Designing a minibinder against a bacterial VapC family toxin

The target is a bacterial VapC family toxin from a type II toxin-antitoxin system.

Target sequence: MNMRRFPKMHVFDANALIAWLRNEPGADEVRKLLLTSPICMAHAINYCEVFYDMIRVEGEEAAQKAMDDLQEVGVTYRDDMNITLCQTAGHIKAVFKRVSLADCFAMALAKQEGATLVTSDHHEFDPLVDKGICKIQFFR

Starting binder sequence: SRIEEFKEIAEQIMERAERDPEFRAIFDKLFDLLLEYLRVRTDRDIDSEEGREFEMDGLLEQIDKVLDILIEKLEQ

Here is the predicted structure of the unmutated complex.
């Protein structure tokens, strides 16, 4: 394994985190990224998505455990809401209507940090891969 | 946590592993243990939290031993 050639910073969208937390297809790849990336982060909005999805599927106790799991593995909680970040997310949303606002914030955070966005959503993100906004890595 | 400690020195570990085959073998063992720990932590087939905690404690004990060996070798 050659960890020196991986991007040093990754931003995870909700689907990436959920894939690990619920052992869905691609979980092995997400676990490798969580260990090999020195800096792992997710926007507060994507954290919220993980939380409510876990509540819906497995209930409050499981959702709280999921938050503990994210903290244990070191996914930094980022609540950046400065006007520049919001305008970046808004610009993405205005141009790429298919991308959810939550994913626009994840992408804006990745752009701000020079990080790679980790996602499974080919439908939303395939059109954005070569637009120079940020690096995108699909875990499945 | 031990995952955070691993990440803090991961670059040093990787540099040494490229030039030291014995070190690389120990690192590969640590990495596999960490992957299994992350799998067990979210394993939905484990029937009880007590059983999960037992498995995680065993993995953490092994992780601690292997990580200590790697840290000692980095100081050499």
């Amino acid at each position: 394994m050659n960890m020196r050639r991986f991007p040093k910073m990754h931003v995870f969208d909700a689907n990436a985190l959920i894939a690990w937390l619920r052992n869905e297809p691609g979980a092995d790849e997400v676990r490798k990224l969580l260990l090999t990336s020195p800096i792992c982060m997710a926007h507060a909005i994507n954290y919220c998505e993980v939380f409510y999805d876990m509540i819906r599927v497995e209930g409050e106790e499981a959702a709280q455990k999921a938050m503990d799991d994210l903290q244990e593995v070191g996914v930094t909680y980022r609540d950046d809401m400065n006007i520049t970040l919001c305008q970046t997310a808004g610009h993405i949303k205005a141009v790429f209507k298919r991308v959810s606002l939550a994913d626009c914030f994840a992408m804006a955070l990745a752009k701000q940090e020079g990080a790679t966005l980790v996602t499974s959503d080919h439908h939303e993100f395939d059109p954005l891969v070569d637009k120079g906004i940020c690096k995108i890595q699909f875990f499945r | 946590s031990r995952i955070e400690e691993f990440k803090e020195i991961a670059e040093q570990i990787m540099e040494r592993a490229e030039r030291d085959p014995e070190f690389r073998a120990i690192f590969d063992k640590l990495f596999d243990l960490l992957l299994e720990y992350l799998r067990v932590r979210t394993d939905r087939d484990i029937d009880s939290e007590e059983g999960r905690e037992f498995e995680m404690d065993g993995l953490l004990e092994q992780i601690d031993k292997v990580l200590d060996i790697l840290i000692e070798k980095l100081e050499q």

All structures and binding outcomes here are computational predictions, and none has been measured.

Trial 1, K7M/L34V/R39Q, scores far below the parent, meaning the best design so far, here the starting binder. In the parent, Lys7 on helix 1 hydrogen-bonds to the target backbone at Leu34 and Ser37. On helix 2, binder Leu34 rests against target Leu35, and binder Arg39 against target Arg31. The variant cannot be placed reliably on the target, so its contacts are unknown. Methionine cannot donate lysine's hydrogen bonds, a plausible cost, but any of the three changes could be responsible.

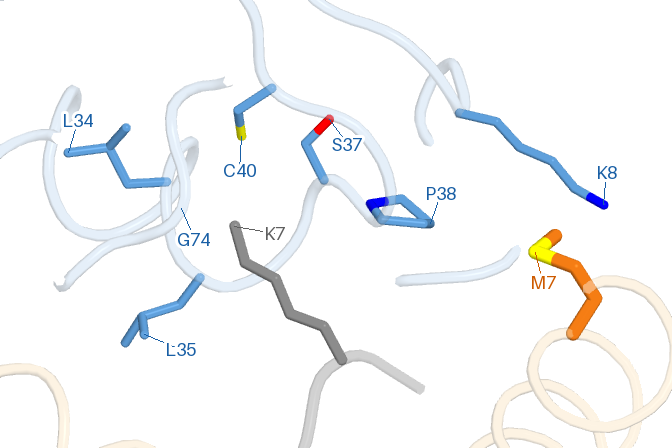
K7M overlaid on the parent's pose near target Leu34, Leu35 and Ser37, with the old side chain gray, the new one orange and target residues blue. In every panel, a dashed line is a polar contact in that particular model; the discussion ignores those that don't recur across predictions.

Trial 2 makes L35E/T42V on helix 2 and scores level with the parent, which stays. Binder Glu35 turns leucine's packing against target Arg31 into a salt bridge and still touches target Lys32 and Leu35. Binder Val42 remains against target Trp20 and Leu21 and adds Asp69, but lacks threonine's hydrogen bond to the Trp20 backbone. The backbone of binder Leu38 also loses its bond to Trp20. The new charge pair may offset these losses.

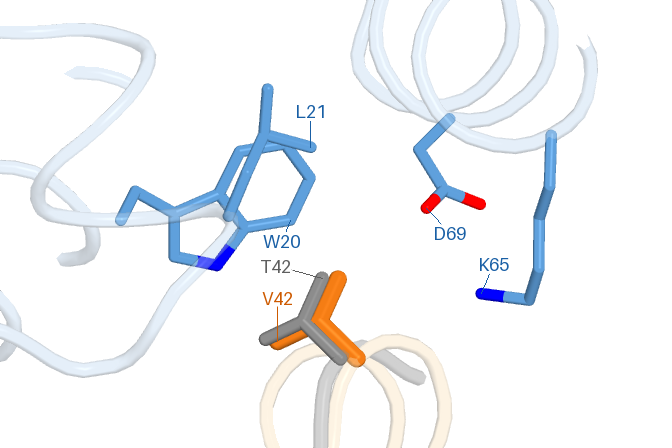
T42V beside target Trp20, Leu21, Lys65 and Asp69.

E15D/F31V, in trial 3, also scores about the same as the parent and is not kept. Binder Phe31 on helix 2 lies against target Met1, Leu35 and Thr36, whereas the smaller valine only grazes Leu35. On helix 1, binder Asp15 and Glu18 gain salt bridges to target Arg4. This looks like an even trade of hydrophobic packing for charge pairing.

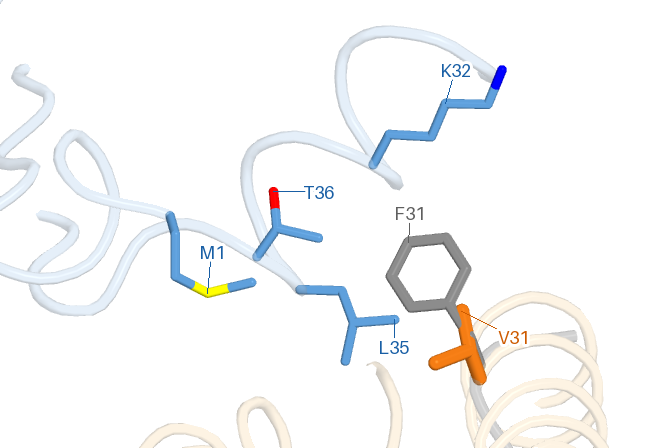
F31V with target Met1, Lys32, Leu35 and Thr36.

In trial 4, E11M/E15R leaves the score essentially unchanged, and the parent stands. Neither of these helix 1 glutamates has a lasting contact with the target. Afterward, binder Met11 just brushes target Arg5 and binder Arg15 finds no steady partner, so the interface seems to gain and lose little.

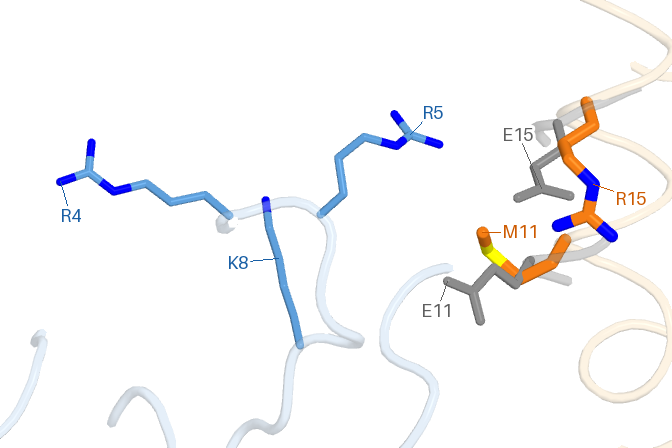
E11M/E15R near target Arg4, Arg5 and Lys8.

Trial 5, K7Y/R39Q, falls far below the parent. No dependable complex is predicted. Tyrosine replaces the slender, flexible lysine that reaches the target backbone at Leu34 and Ser37, and its ring may not fit there. However, both trials that replace binder Lys7 also carry R39Q, next to target Arg31, so losing the lysine and introducing the glutamine remain equally suspect.

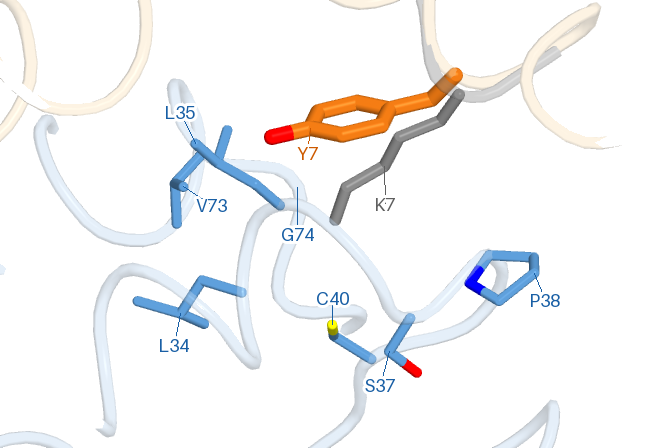
K7Y overlaid on the parent's pose near target Leu34, Ser37, Val73 and Gly74.

With F27Y/R39K, trial 6 scores above the parent, and both changes are carried forward. Binder Phe27 on helix 2 touches target Met1 and Met3, while the tyrosine has no persistent target contact. Binder Lys39 lies against target Arg31 as the arginine does, keeping a long, positively charged side chain there. The contacts do not explain the gain, though they suggest that this packing against the target's N-terminus is dispensable.

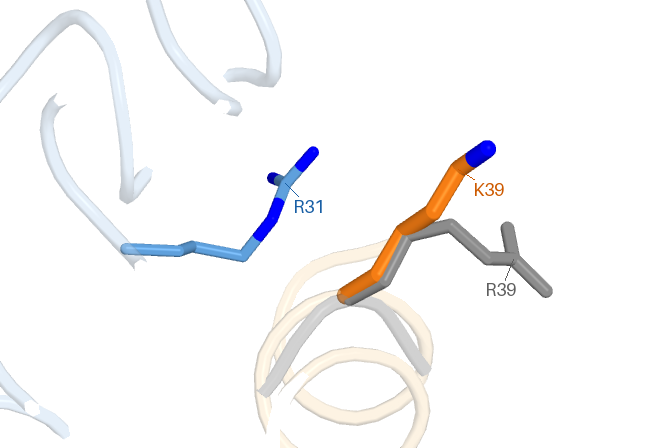
R39K next to target Arg31.

Trial 7 introduces R41Y/T42W and scores far below the new parent. At the end of helix 2, the parent's Arg41 forms a salt bridge with target Asp69 and lies along Glu72, while its Thr42 hydrogen-bonds to the backbone of target Trp20. The variant has no trustworthy placement. Tyrosine removes a positive charge from an acidic patch and tryptophan needs much more room than threonine, so either could disrupt this end of the interface.

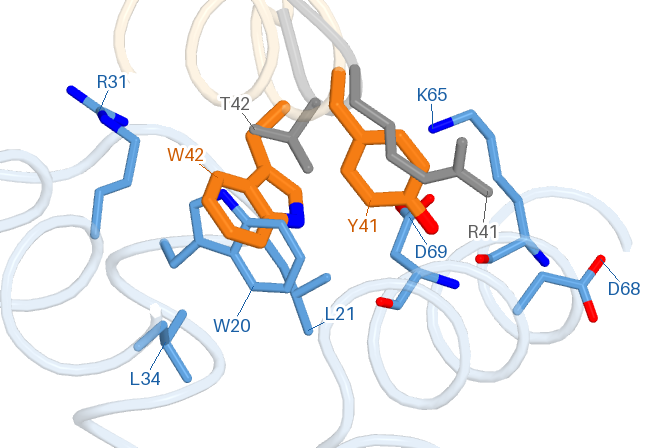
R41Y/T42W overlaid on the parent's pose near target Trp20, Leu21, Lys65 and Asp69.

K39Y/T42F puts trial 8 below the parent. Binder Tyr39 keeps the contact with target Arg31. Binder Phe42 still touches target Trp20, but gives up threonine's hydrogen bond and its contact with Leu21, lying instead against Asp69, Glu72 and Val73. Hydrogen bonds from binder Tyr37 to target Glu72 and from the binder Leu38 backbone to target Trp20 also disappear. A bulky ring at position 42 may unsettle its neighbours, although Tyr39 could share the blame.

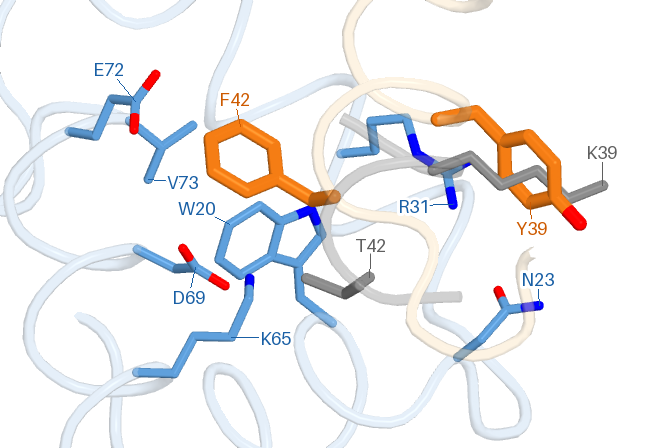
K39Y/T42F with target Trp20, Arg31, Asp69, Glu72 and Val73.

Trial 9, R44E/R52V, scores below the parent. Arg44, in the binder loop after helix 2, hydrogen-bonds to the backbone of target Leu21 and pairs with target Glu58. Glutamate loses both interactions and, despite a new salt bridge to target Arg22, puts a negative charge near Glu58. On helix 3, binder Val52 removes a like-charge approach to target Lys65 along with the packing there. The charge reversal at position 44 seems the likelier cost, but it is not tested alone.

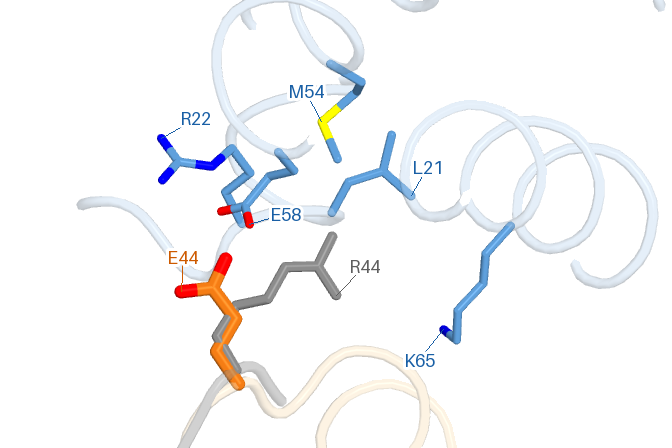
R44E among target Leu21, Arg22, Glu58 and Lys65.

In trial 10, L34W/L38M/R41N lands far below the parent. All three positions line the binding face of helix 2. In the parent, Leu34 touches target Leu35, Leu38 nestles among target Trp20, Arg31, Leu35 and Val73, and Arg41 pairs with target Asp69. The prediction settles on no reliable arrangement for the variant. Reshaping the central hydrophobic contact while removing a salt bridge is probably too disruptive, but the individual effects cannot be separated.

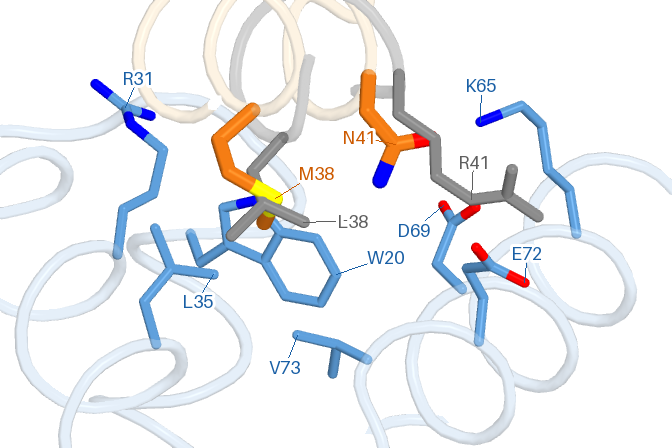
L38M/R41N overlaid on the parent's pose near target Trp20, Leu35, Asp69 and Val73.

Trial 11 tests I13F/T42V and scores far below the parent. Binder Ile13 on helix 1 has no regular target contact, and valine at position 42 lacks the hydroxyl that bonds to target Trp20. The variant's placement is too uncertain to show new contacts. Since T42V is tolerated in trial 2, the larger Phe13 may be disturbing the binder's own fold, although the valine has a different parent and companion change there.

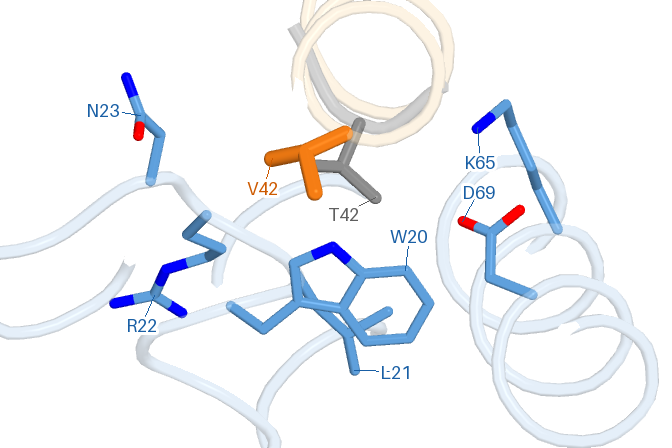
T42V overlaid on the parent's pose near target Trp20, Leu21 and Asp69.

E4L/A10V, in trial 12, scores far above the parent, and both changes are kept. Neither original helix 1 residue makes steady contact with the target. Binder Val10 now sits against target Thr36 and Pro38, and binder Leu4 lightly touches target Glu72, Val73 and Gly74. Their neighbours join in: binder Phe6 meets target Leu35, binder Glu11 meets target Pro38, and binder Lys7 trades its packing on target Leu35 for a hydrogen bond to the Val73 backbone. The two aliphatic side chains appear to seat helix 1 more fully on the target, though neither can be credited alone.

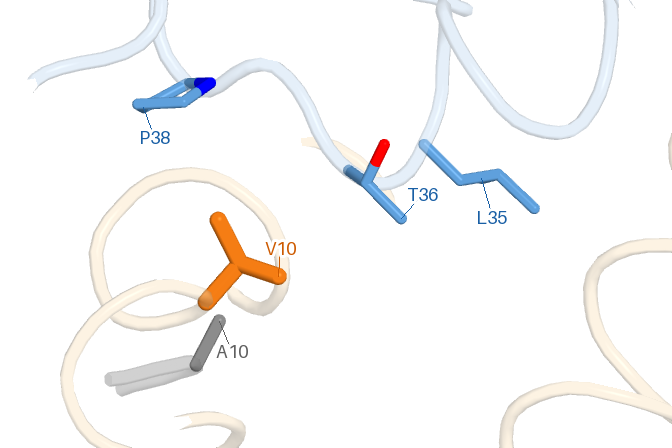
A10V with target Leu35, Thr36 and Pro38.

Trial 13, I3K/E11F, drops far below this parent. Binder Ile3 makes light contact with target Leu35, Glu72 and Val73, which lysine does not maintain. Binder Glu11 hydrogen-bonds to the backbone of target Lys8 and rests on Pro38, whereas phenylalanine only skims Pro7. Binder Phe6, Lys7 and Val10 each lose a contact gained in trial 12. Helix 1 seems to come unseated, perhaps through the charge introduced beside a largely hydrophobic patch, the lost hydrogen bond, or both.

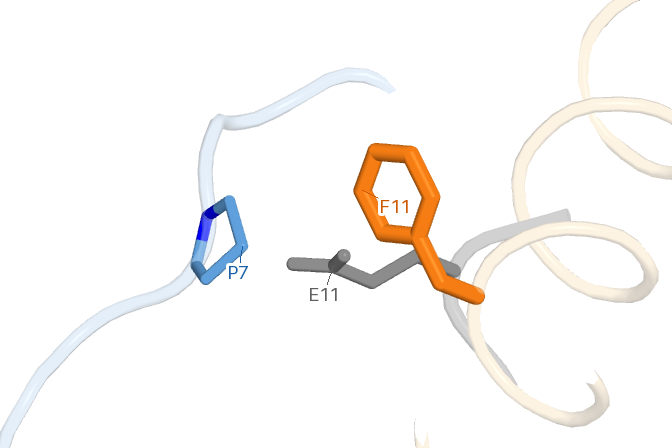
E11F near target Pro7, with the parent overlaid on the variant's pose.

For S1N/E11W in trial 14, the score is on a par with the parent, and the variant is set aside. Binder Asn1 hydrogen-bonds to the backbone of target Glu72, a residue that serine hardly reaches. Binder Trp11 spreads over target Met3, Phe6, Lys8 and Pro38, and bonds to the backbone of Thr36 instead of Lys8. Binder Arg44 also comes near the like-charged target Lys65. The broader contact brings no evident gain in predicted binding.

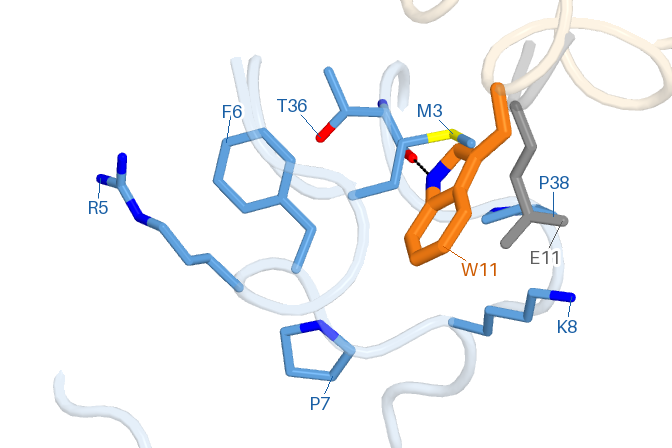
E11W among target Met3, Phe6, Lys8, Thr36 and Pro38.

Trial 15 combines S1N/M14Q/L60M and scores above the parent, so all three changes go forward. Binder Asn1 again bonds to the backbone of target Glu72. On helix 1, Gln14 touches target Thr36 more lightly than methionine does, and position 60 on helix 3 has no steady target contact before or after. The new hydrogen bond may help, but it also appears in trial 14 without a net gain, so the contacts leave the cause open.

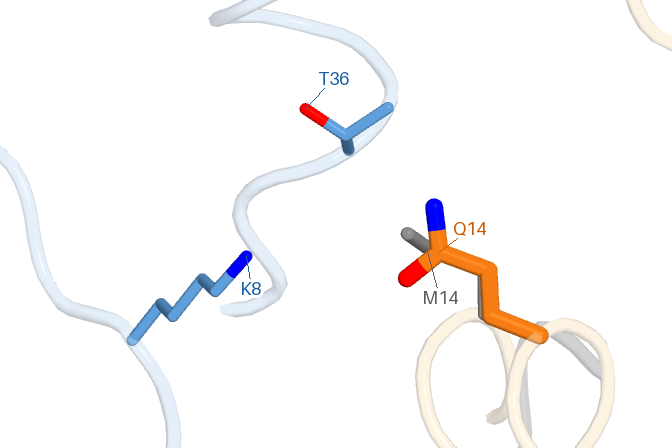
M14Q near target Lys8 and Thr36.

Trial 16, F6W/E11Y/L35I, comes in below the parent. Binder Trp6 replaces phenylalanine's packing against target Leu35 with a hydrogen bond to its backbone. Binder Tyr11 engages target Arg5 in place of Lys8 and Pro38, while binder Ile35 keeps leucine's partners. Binder Lys7 exchanges its bond to target Val73 for one to Ser37, and binder Val10 loses target Thr36. As in trial 13, a shift of helix 1 may account for the decline.

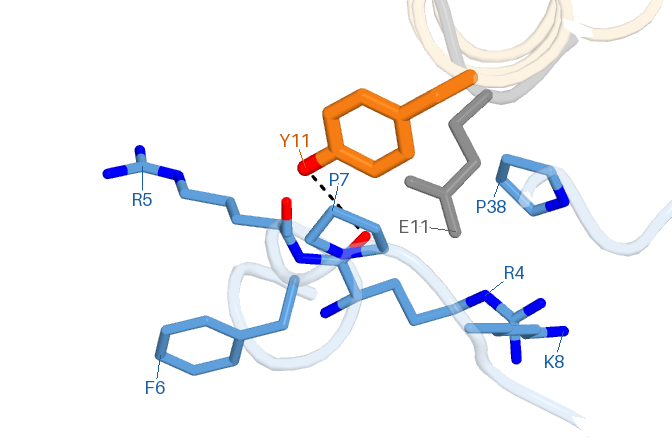
E11Y with target Arg5, Lys8 and Pro38.

In trial 17, Q14Y/F31W scores below the parent. Binder Tyr14 makes only glancing contact with target Met3, Phe6 and Thr36. Binder Trp31 meets target Lys32, Leu35 and Thr36 just as phenylalanine does, and binder Glu11 gains a salt bridge to target Lys8. These contacts do not account for the drop, although the larger rings may fit less comfortably.

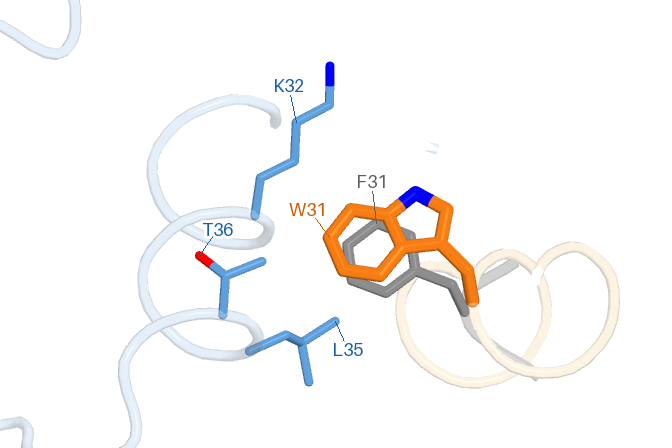
F31W against target Lys32, Leu35 and Thr36.

The best design overall comes from trial 15. It carries S1N/E4L/A10V/M14Q/F27Y/R39K/L60M, scores far above the starting binder and has a confidently predicted interface.

Final binder sequence: NRILEFKEIVEQIQERAERDPEFRAIYDKLFDLLLEYLKVRTDRDIDSEEGREFEMDGLMEQIDKVLDILIEKLEQ

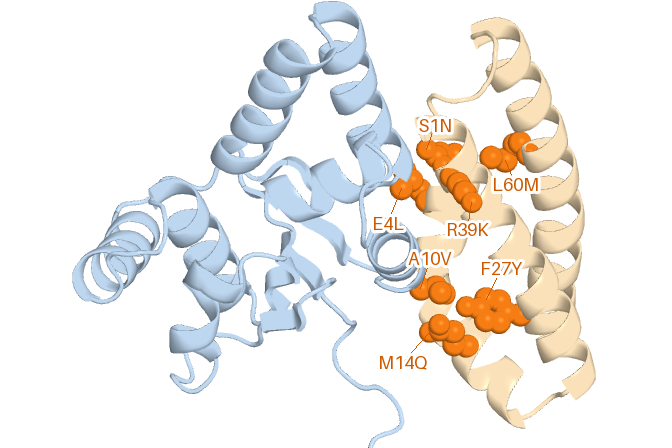
The final complex, with the target pale blue, the binder pale orange and side chains that differ from the start as orange spheres.

The predictions favor a binder that surrounds target Leu35 with hydrophobic side chains from two helices. Binder Phe6, Phe31, Leu34, Leu35 and Leu38 do this, with Leu38 also reaching target Trp20 and Val73. On helix 1, they favor moderately sized aliphatic residues: Ile3 and Leu4 near target Val73, and Val10 against target Thr36 and Pro38. The largest gain comes with Leu4 and Val10 together.

Around that core, the favored side chains are polar ones that reach the target backbone: binder Asn1 to target Glu72, Lys7 to target Leu34 and Val73, Glu11 to target Lys8, and the small Thr42 to target Trp20. Positive charge suits the target's acidic residues, with binder Arg41 pairing with Asp69 and Glu72, and binder Arg44 with Glu58. Binder Lys39 supplies a long side chain to lie against target Arg31.

The predictions argue against aromatic residues at binder position 42, a negative charge at 44, lysine at 3, replacing Leu38 or Arg41, and replacing Lys7 together with R39Q. Aromatic residues at 11 and 14, and tryptophan at 6, 31 or 34, appear only in variants that score level with or below their parents. Because every trial makes several changes at once, these preferences are inferred from combinations, and they point toward a close fit with backbone hydrogen bonds rather than added bulk.